A patch of protein surface that mixes charged side chains with small nonpolar ones poses an awkward chemical problem. A partner has to displace water from the nonpolar part without stranding the charges and backbone groups around it. The patch considered here, formed by helices and adjoining loops, belongs to an Rrf2 family transcriptional regulator from the Microgenomates group, and the binder is a 116-residue nanobody. All structures and outcomes are predictions from a model, and none has been tested by experiment.

Target sequence: MFRLSQKADYGLMLLSSLARSKKLIPISAIAQKNQISPKFLSQVANELKKAGILSSKEGISGGYTLARESDEIKLLDVLKVLEGDLIEGKCFEEGHECTCGAGEMWQQMKKQMEATLGKKTVADLVGAKGVDGE

Starting nanobody: EVQLQASGGGLVQAGGSLRLSCAASRSSSFIYLRGWYRQAPGKQRELVASITLYDDTDYPDSVKGRFAISRDNAENTVYLQMNSLKPEDTAVYYCNTGVAGRGDFWGQGTQVTVSS

Here is the predicted structure of the unmutated complex.
């Protein structure tokens, strides 16, 4: 799929928000600030927690935080957790011989996309210093 | 479709060891193996080992120090080494993976029986 799902968009926004603050933030606060369903954002956060990208703390001062440094969390891993494989089809299945003539092109595109995203981390979402138009 | 094959179960005497394995089909390069659960007759399925994408592991107190989870990403396989087995470890053992947008997937269980 060449289009990011709403889940992936919100996952990247969630990670950006957590990387900027570096402290526990309740899902409700992030959802309210961004006008997103708290239930949907909680589902996204839980998937990221199960993968080891986020950690959480229960209780009144609970919330979510990054489970590791923002520069240790590859964007490719985030997108695989939330989207699965970015390009799917029978040509990528084990033991399947692709007969459509486009299979090699799709494998090349998948490889290029993964190489590009494998070089990016959550730290890249928060940008460099001196963001124009602050 | 993701297909999980769990194997390595069997009958073992108390104090013995078993190594379970669970391989996911290579329908894609997305491997998100999470861990192992078990279910004894008349009981709820319970977690016995978990592993994250970053190899963080966790175990309940009932198996901590006796069970070890590991993963081989090249083979899309997760393992459970079970040592010092006790009769109360008798259960059907299931491996689990997460697939984005598709929820949790479970392998066929493998029976582990520990005789006294």

Residues are numbered sequentially along each chain, with no antibody numbering scheme. In the starting model, CDR2 lies across target A51, G52 and I53, and its D56 forms a salt bridge with target R68. CDR1 reaches target K50, A51, G84, D85 and E94, while CDR3 meets target K50 and E83. Each step alters the template, meaning the best design so far, and is judged against it.

The first step is A100->G in CDR3, where the alanine rests against target E83. The prediction points to a gain in affinity, and the variant becomes the template. The glycine only grazes target K80, V81, E83 and G84, but its neighbour G101 acquires a backbone-to-backbone hydrogen bond with target V81. Removing the methyl group probably lets the loop settle where the two main chains can pair.

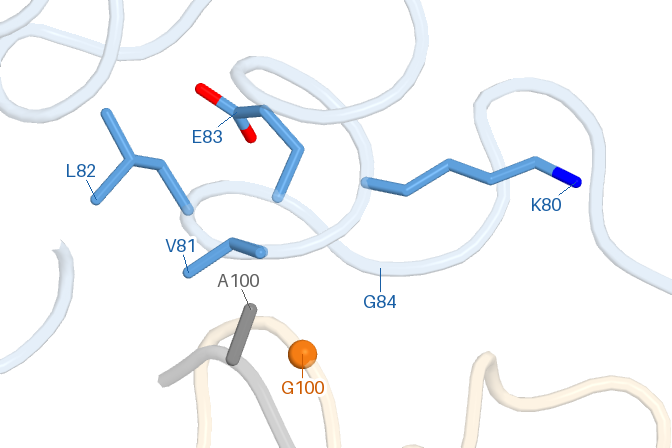
A100->G beside target K80, V81, E83 and G84, with the old side chain gray, the new one orange and target residues blue. Here and below, any dashes link polar atoms that lie close in one sampled model; the description keeps to bonds found in a majority of the models.

G101->D places a carboxylate on the residue that now bonds to the backbone of target V81. With this substitution, predicted binding weakens sharply, and the template keeps glycine. The model finds no reliable pose, so new contacts cannot be assigned. Aspartate may restrict a backbone that needs glycine's freedom, or bring its charge too near target E83.

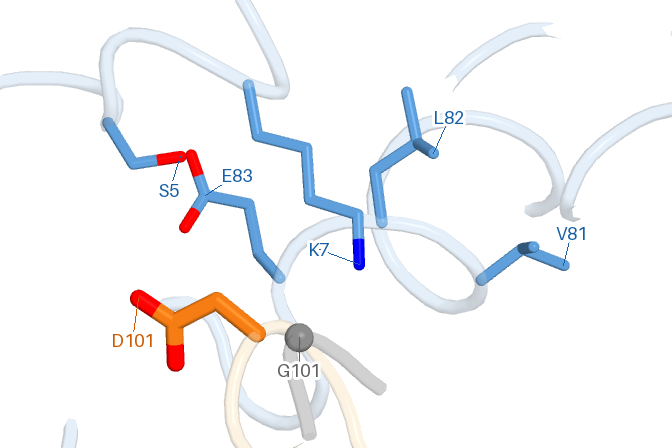
G101->D with target S5, K7, V81, L82 and E83.

In CDR2, L53->K replaces a leucine that lies against target A51 and shares a main-chain hydrogen bond with it. The variant shows far poorer modelled binding and is set aside. It has no dependable placement on the target. Lysine could make the same backbone bond, so the likelier difficulty is carrying a charge into the nonpolar surroundings of target A51 and V81.

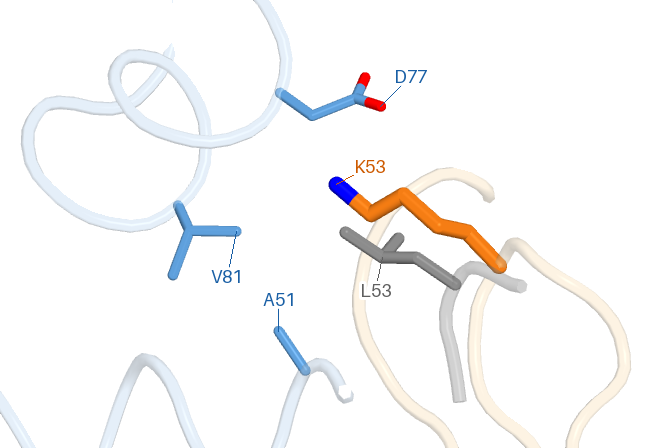
L53->K laid onto the earlier design's pose, with target A51, D77 and V81.

Y32->A removes the CDR1 ring that covers target A51 and V81 in the template. With alanine installed, the nanobody is expected to be a much inferior binder, and tyrosine stays. No convincing complex emerges. Both target side chains are short, and a methyl group probably cannot reach across them as the ring does.

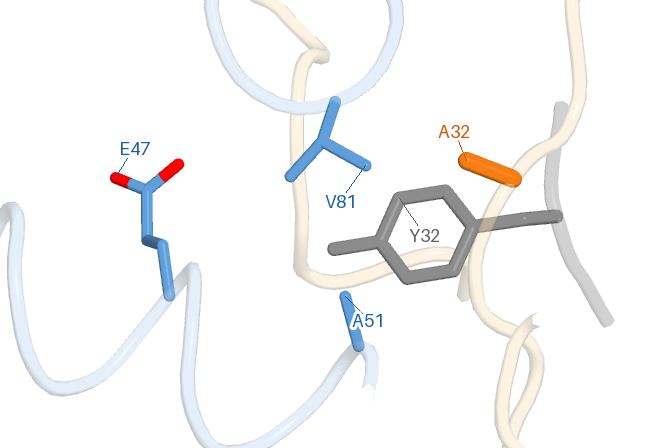
Y32->A with target E47, A51 and V81.

The next step combines S28->T, Y32->W and L53->V. The serine brushes target D85, the tyrosine covers target A51 and V81, and the leucine touches and bonds to target A51. The combination is a large predicted loss for binding and is dropped. Its pose is uncertain. A bulkier ring and a shorter aliphatic chain may fit poorly together, although no single substitution can be blamed.

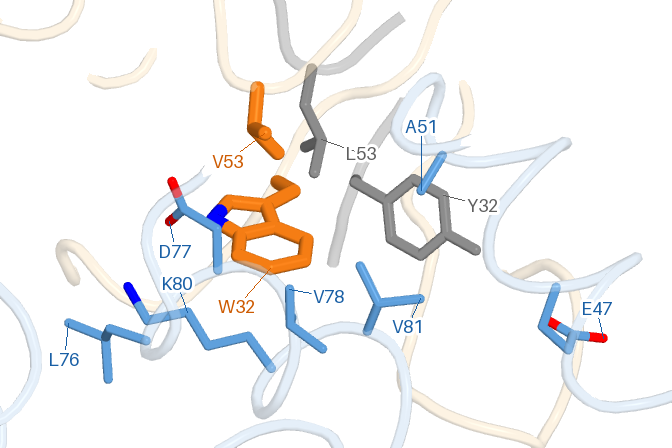
Y32->W and L53->V with target E47, A51, D77, K80 and V81.

L53->W exchanges the leucine on target A51 for an indole. The computed affinity trails that of the template by a wide margin, so leucine remains. The model cannot place this variant with confidence. Since tryptophan is largely nonpolar, the result suggests that size and shape matter here as well as hydrophobicity.

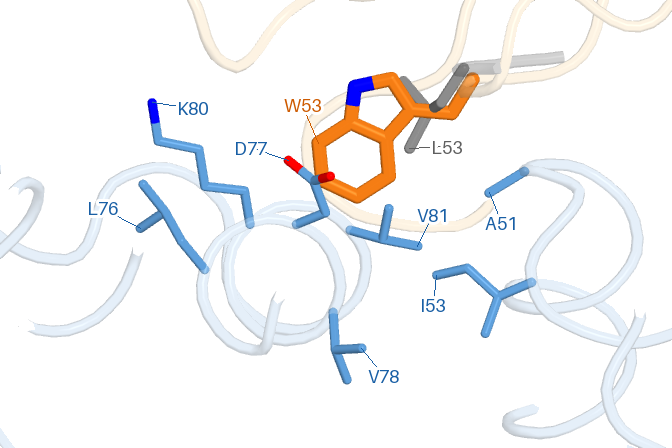
L53->W laid onto the earlier design's pose, with target A51, I53, D77 and V81.

Next door, Y54->V replaces a tyrosine that lies along target G52, I53 and R68. The model signals a severe loss of affinity, and the template is unchanged. There is no trustworthy pose to inspect. A flat ring can cover the exposed backbone of a glycine and lie alongside an arginine, and a short, branched valine probably cannot do both.

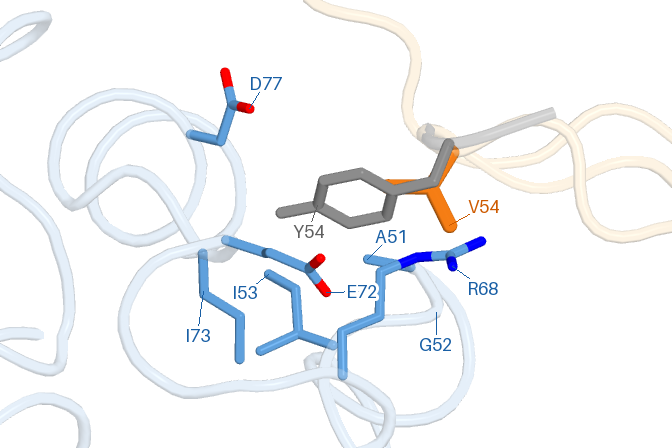
Y54->V with target G52, I53, R68 and their neighbours.

F30->Y adds a hydroxyl to the CDR1 ring that meets target K80, V81 and G84. With tyrosine here, predicted binding holds about steady, and the template retains phenylalanine. The new ring still lies on target K80 and G84, though no longer on V81. The hydroxyl appears to be accommodated without gaining a hydrogen bond to the target.

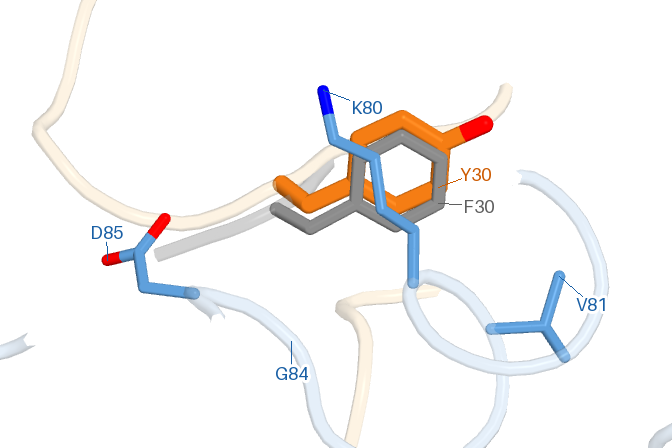
F30->Y with target K80, V81, G84 and D85.

Y32->R, L53->F and Y54->L together alter the residues that cover target A51, G52, I53, R68 and V81. This variant shows much poorer predicted binding and is not kept. Its position on the target is unresolved. It introduces a charge, enlarges one side chain and removes the ring from another, and any of these could disturb the fit.

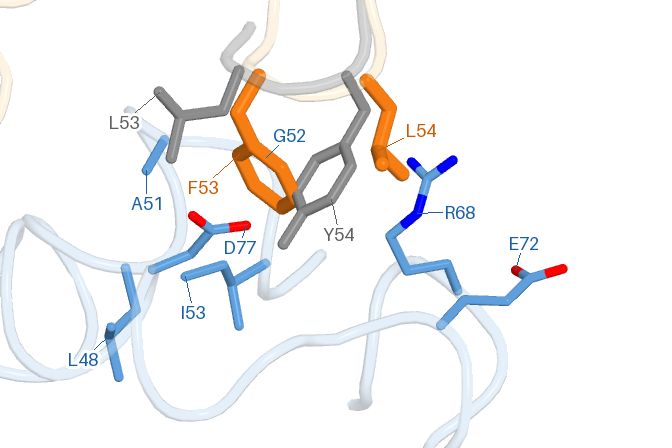
Y54->L and L53->F laid onto the earlier design's pose, with target A51, G52, I53 and R68.

Y54->L is then made alone, at the ring that spans target G52, I53 and R68. With leucine in place, the design is predicted to be far inferior, and tyrosine is retained. Again no reliable complex is found. Valine and leucine both fall short, which suggests that aliphatic bulk cannot supply the flat face, reach or hydroxyl of tyrosine.

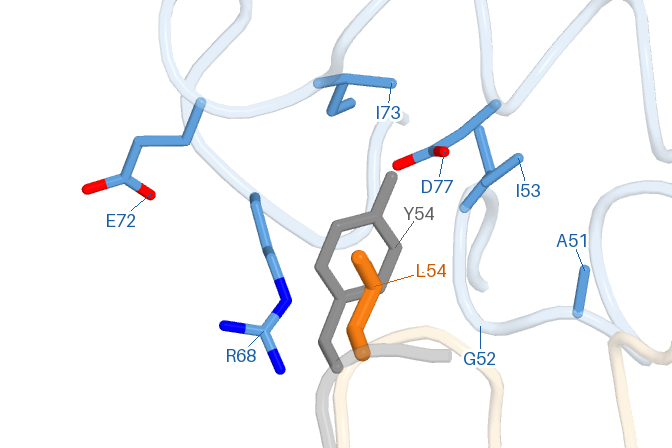
Y54->L with target G52, I53, R68 and their neighbours.

R34->V removes a CDR1 arginine that touches target K50, putting two positive charges close together. The substitution is a heavy loss for modelled binding, and arginine stays. No pose is well supported, and the old contacts do not readily explain the result, since relieving repulsion ought to help. The arginine may support the nanobody's own loops, or benefit from the nearby acidic E47 of the target.

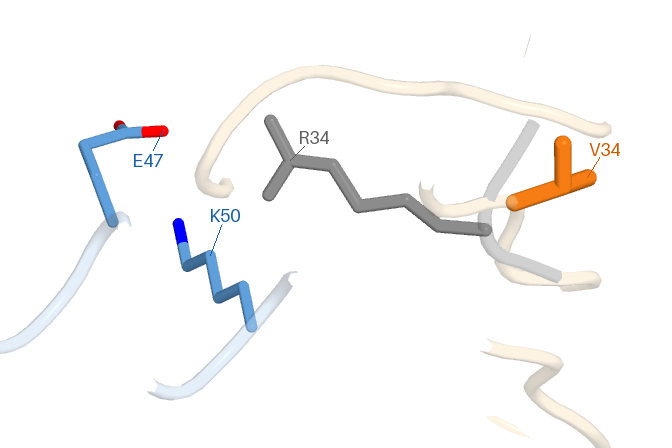
R34->V laid onto the earlier design's pose, with target E47 and K50.

Y32->T puts a small hydroxyl-bearing side chain in place of the ring over target A51 and V81. Its predicted affinity falls far below that of the template, which stands. The variant cannot be positioned reliably. Taken with the alanine result, this implies that the position depends on the ring's reach and surface, which a hydroxyl on a short stem does not replace.

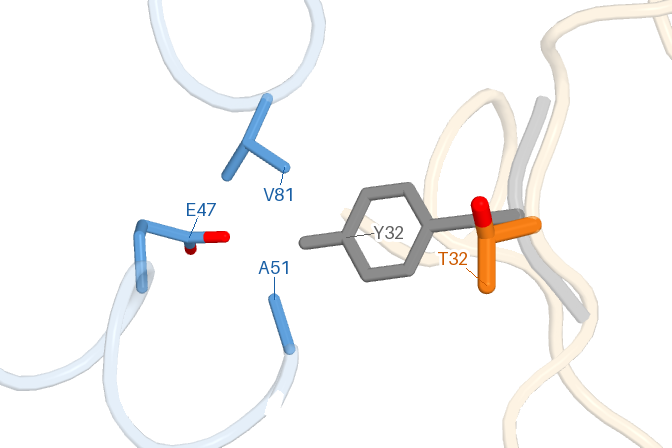
Y32->T laid onto the earlier design's pose, with target E47, A51 and V81.

R26->D reverses the charge of a CDR1 residue that only skims target E94 in the template. The prediction indicates a loss of affinity, and the substitution is left behind. The aspartate makes no lasting contact with the target. Even a loosely held arginine can be drawn toward a glutamate, and the reversal plausibly turns that attraction into repulsion.

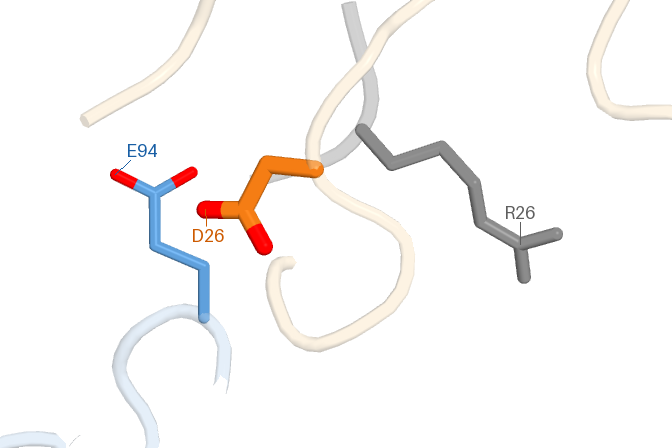
R26->D with target E94.

R34->K, L53->I and G100->N change all three CDRs at once. The arginine touches target K50, the leucine sits on target A51, and the glycine lightly meets target K80, V81, E83 and G84. With these substitutions, computed binding weakens, and none is adopted. Binder K34 remains near the charge of target K50 but no longer rests against it. The isoleucine keeps its contact and backbone bond with target A51 and also reaches target I53, D77 and V81. Binder N100 lies against target E83 and G84 and bonds to the backbone of D85. Meanwhile, binder G101 trades its bond to target V81 for one to target K7, and binder F30 leaves target G84. The new contacts apparently do not repay the rearrangement, though the cost cannot be traced to one position.

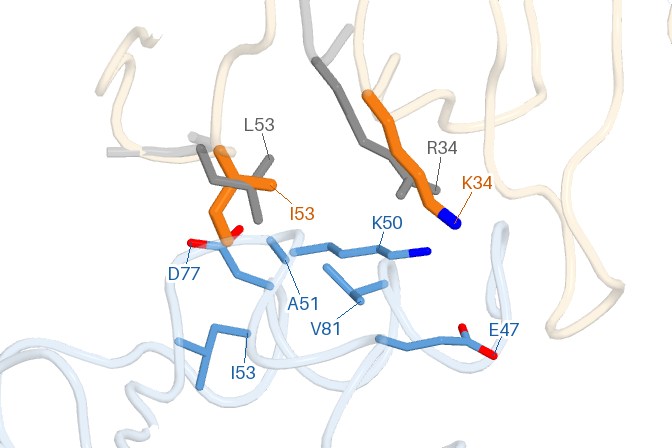
L53->I and R34->K with target K50, A51, I53, D77 and V81.

R102->K keeps the positive charge at a CDR3 position that has no persistent contact with the target. The variant shows better predicted binding and becomes the template. The lysine makes no steady contact either, but the interface shifts: binder Y32 now meets target K50, and binder L53 meets target D77. Binder F30 leaves target G84, and binder R34 draws away from target K50. The benefit seems indirect, perhaps a small reseating that improves packing and separates like charges.

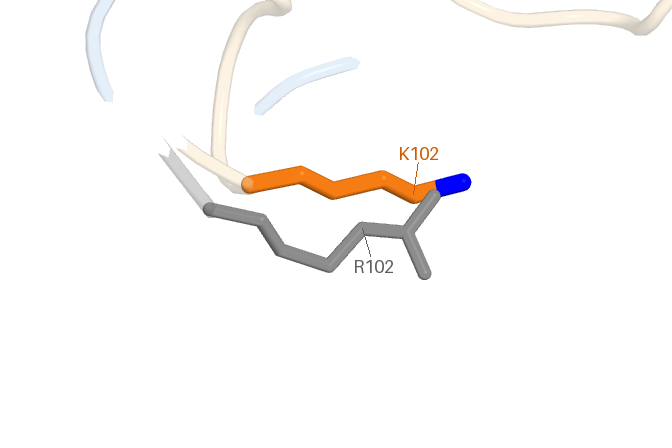
R102->K, with no target residue close enough to be drawn.

T52->N, G98->L and D104->E come as a set. The threonine lies on target A51 and G52, the glycine has no regular partner, and the aspartate forms a salt bridge with target K50. With all three installed, the nanobody is expected to be a superior binder, and it becomes the template. Binder N52 touches only target A51, and binder L98 settles against target K50. Binder E104 has no stable contact, so the salt bridge is gone, as is the bond from binder G101 to target V81. Leucine against the lysine's hydrocarbon stem may outweigh polar bonds that compete with water, but the three substitutions are not separated.

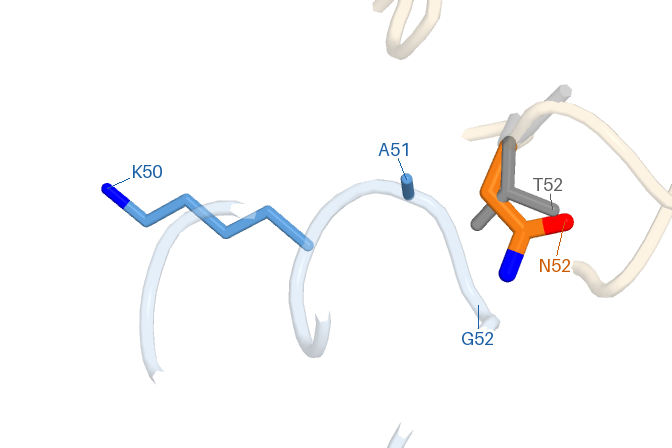
T52->N with target K50, A51 and G52.

S28->T, now alone, adds a methyl group to the CDR1 serine that brushes target D85. The predicted affinity roughly equals that of the template, so serine is kept. Threonine makes the same glancing contact, and the extra carbon probably finds little to cover at this edge of the site.

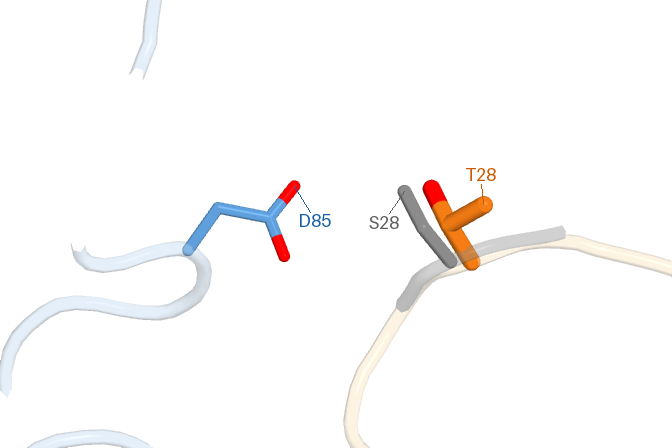
S28->T with target D85.

The best design overall carries A100->G, R102->K, T52->N, G98->L and D104->E. It is predicted to bind far better than the starting nanobody, and its interface is modelled with confidence.

Final nanobody: EVQLQASGGGLVQAGGSLRLSCAASRSSSFIYLRGWYRQAPGKQRELVASINLYDDTDYPDSVKGRFAISRDNAENTVYLQMNSLKPEDTAVYYCNTLVGGKGEFWGQGTQVTVSS

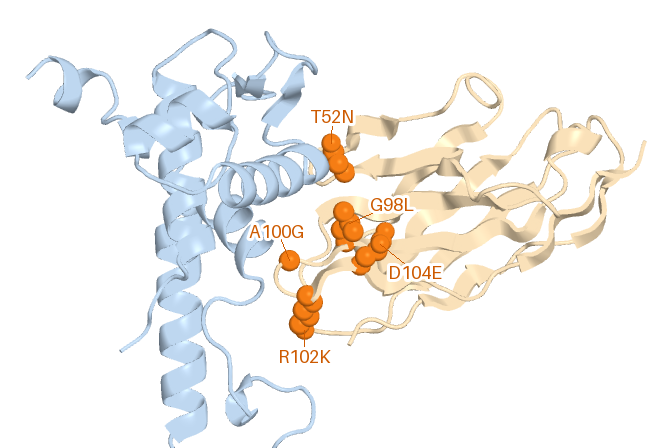
The whole final complex, with the target pale blue, the binder pale orange and the side chains that differ from the start as orange spheres.

The predictions favor a binder that covers target A51, G52, I53 and V81 with closely fitted aromatic and aliphatic side chains. Binder position 32 prefers tyrosine, spread over target K50, A51 and V81. Position 54 also prefers tyrosine, along target G52, I53 and R68, beside the salt bridge from binder D56 to that arginine. Position 53 suits leucine, with its backbone bonded to target A51, while position 30 accepts phenylalanine or tyrosine against target K80. In the best design, binder L33 and L98 join Y32 around target K50, which needs no salt bridge in that setting. Glycine at 100 and lysine at 102 are also favored, apparently through their effects on other residues.

The predictions argue against small side chains at binder position 32, aliphatic ones at 54, and lysine or tryptophan at 53. They also disfavor aspartate at 26 or 101, and valine in place of R34, even though that arginine's contacts give little sign of its value.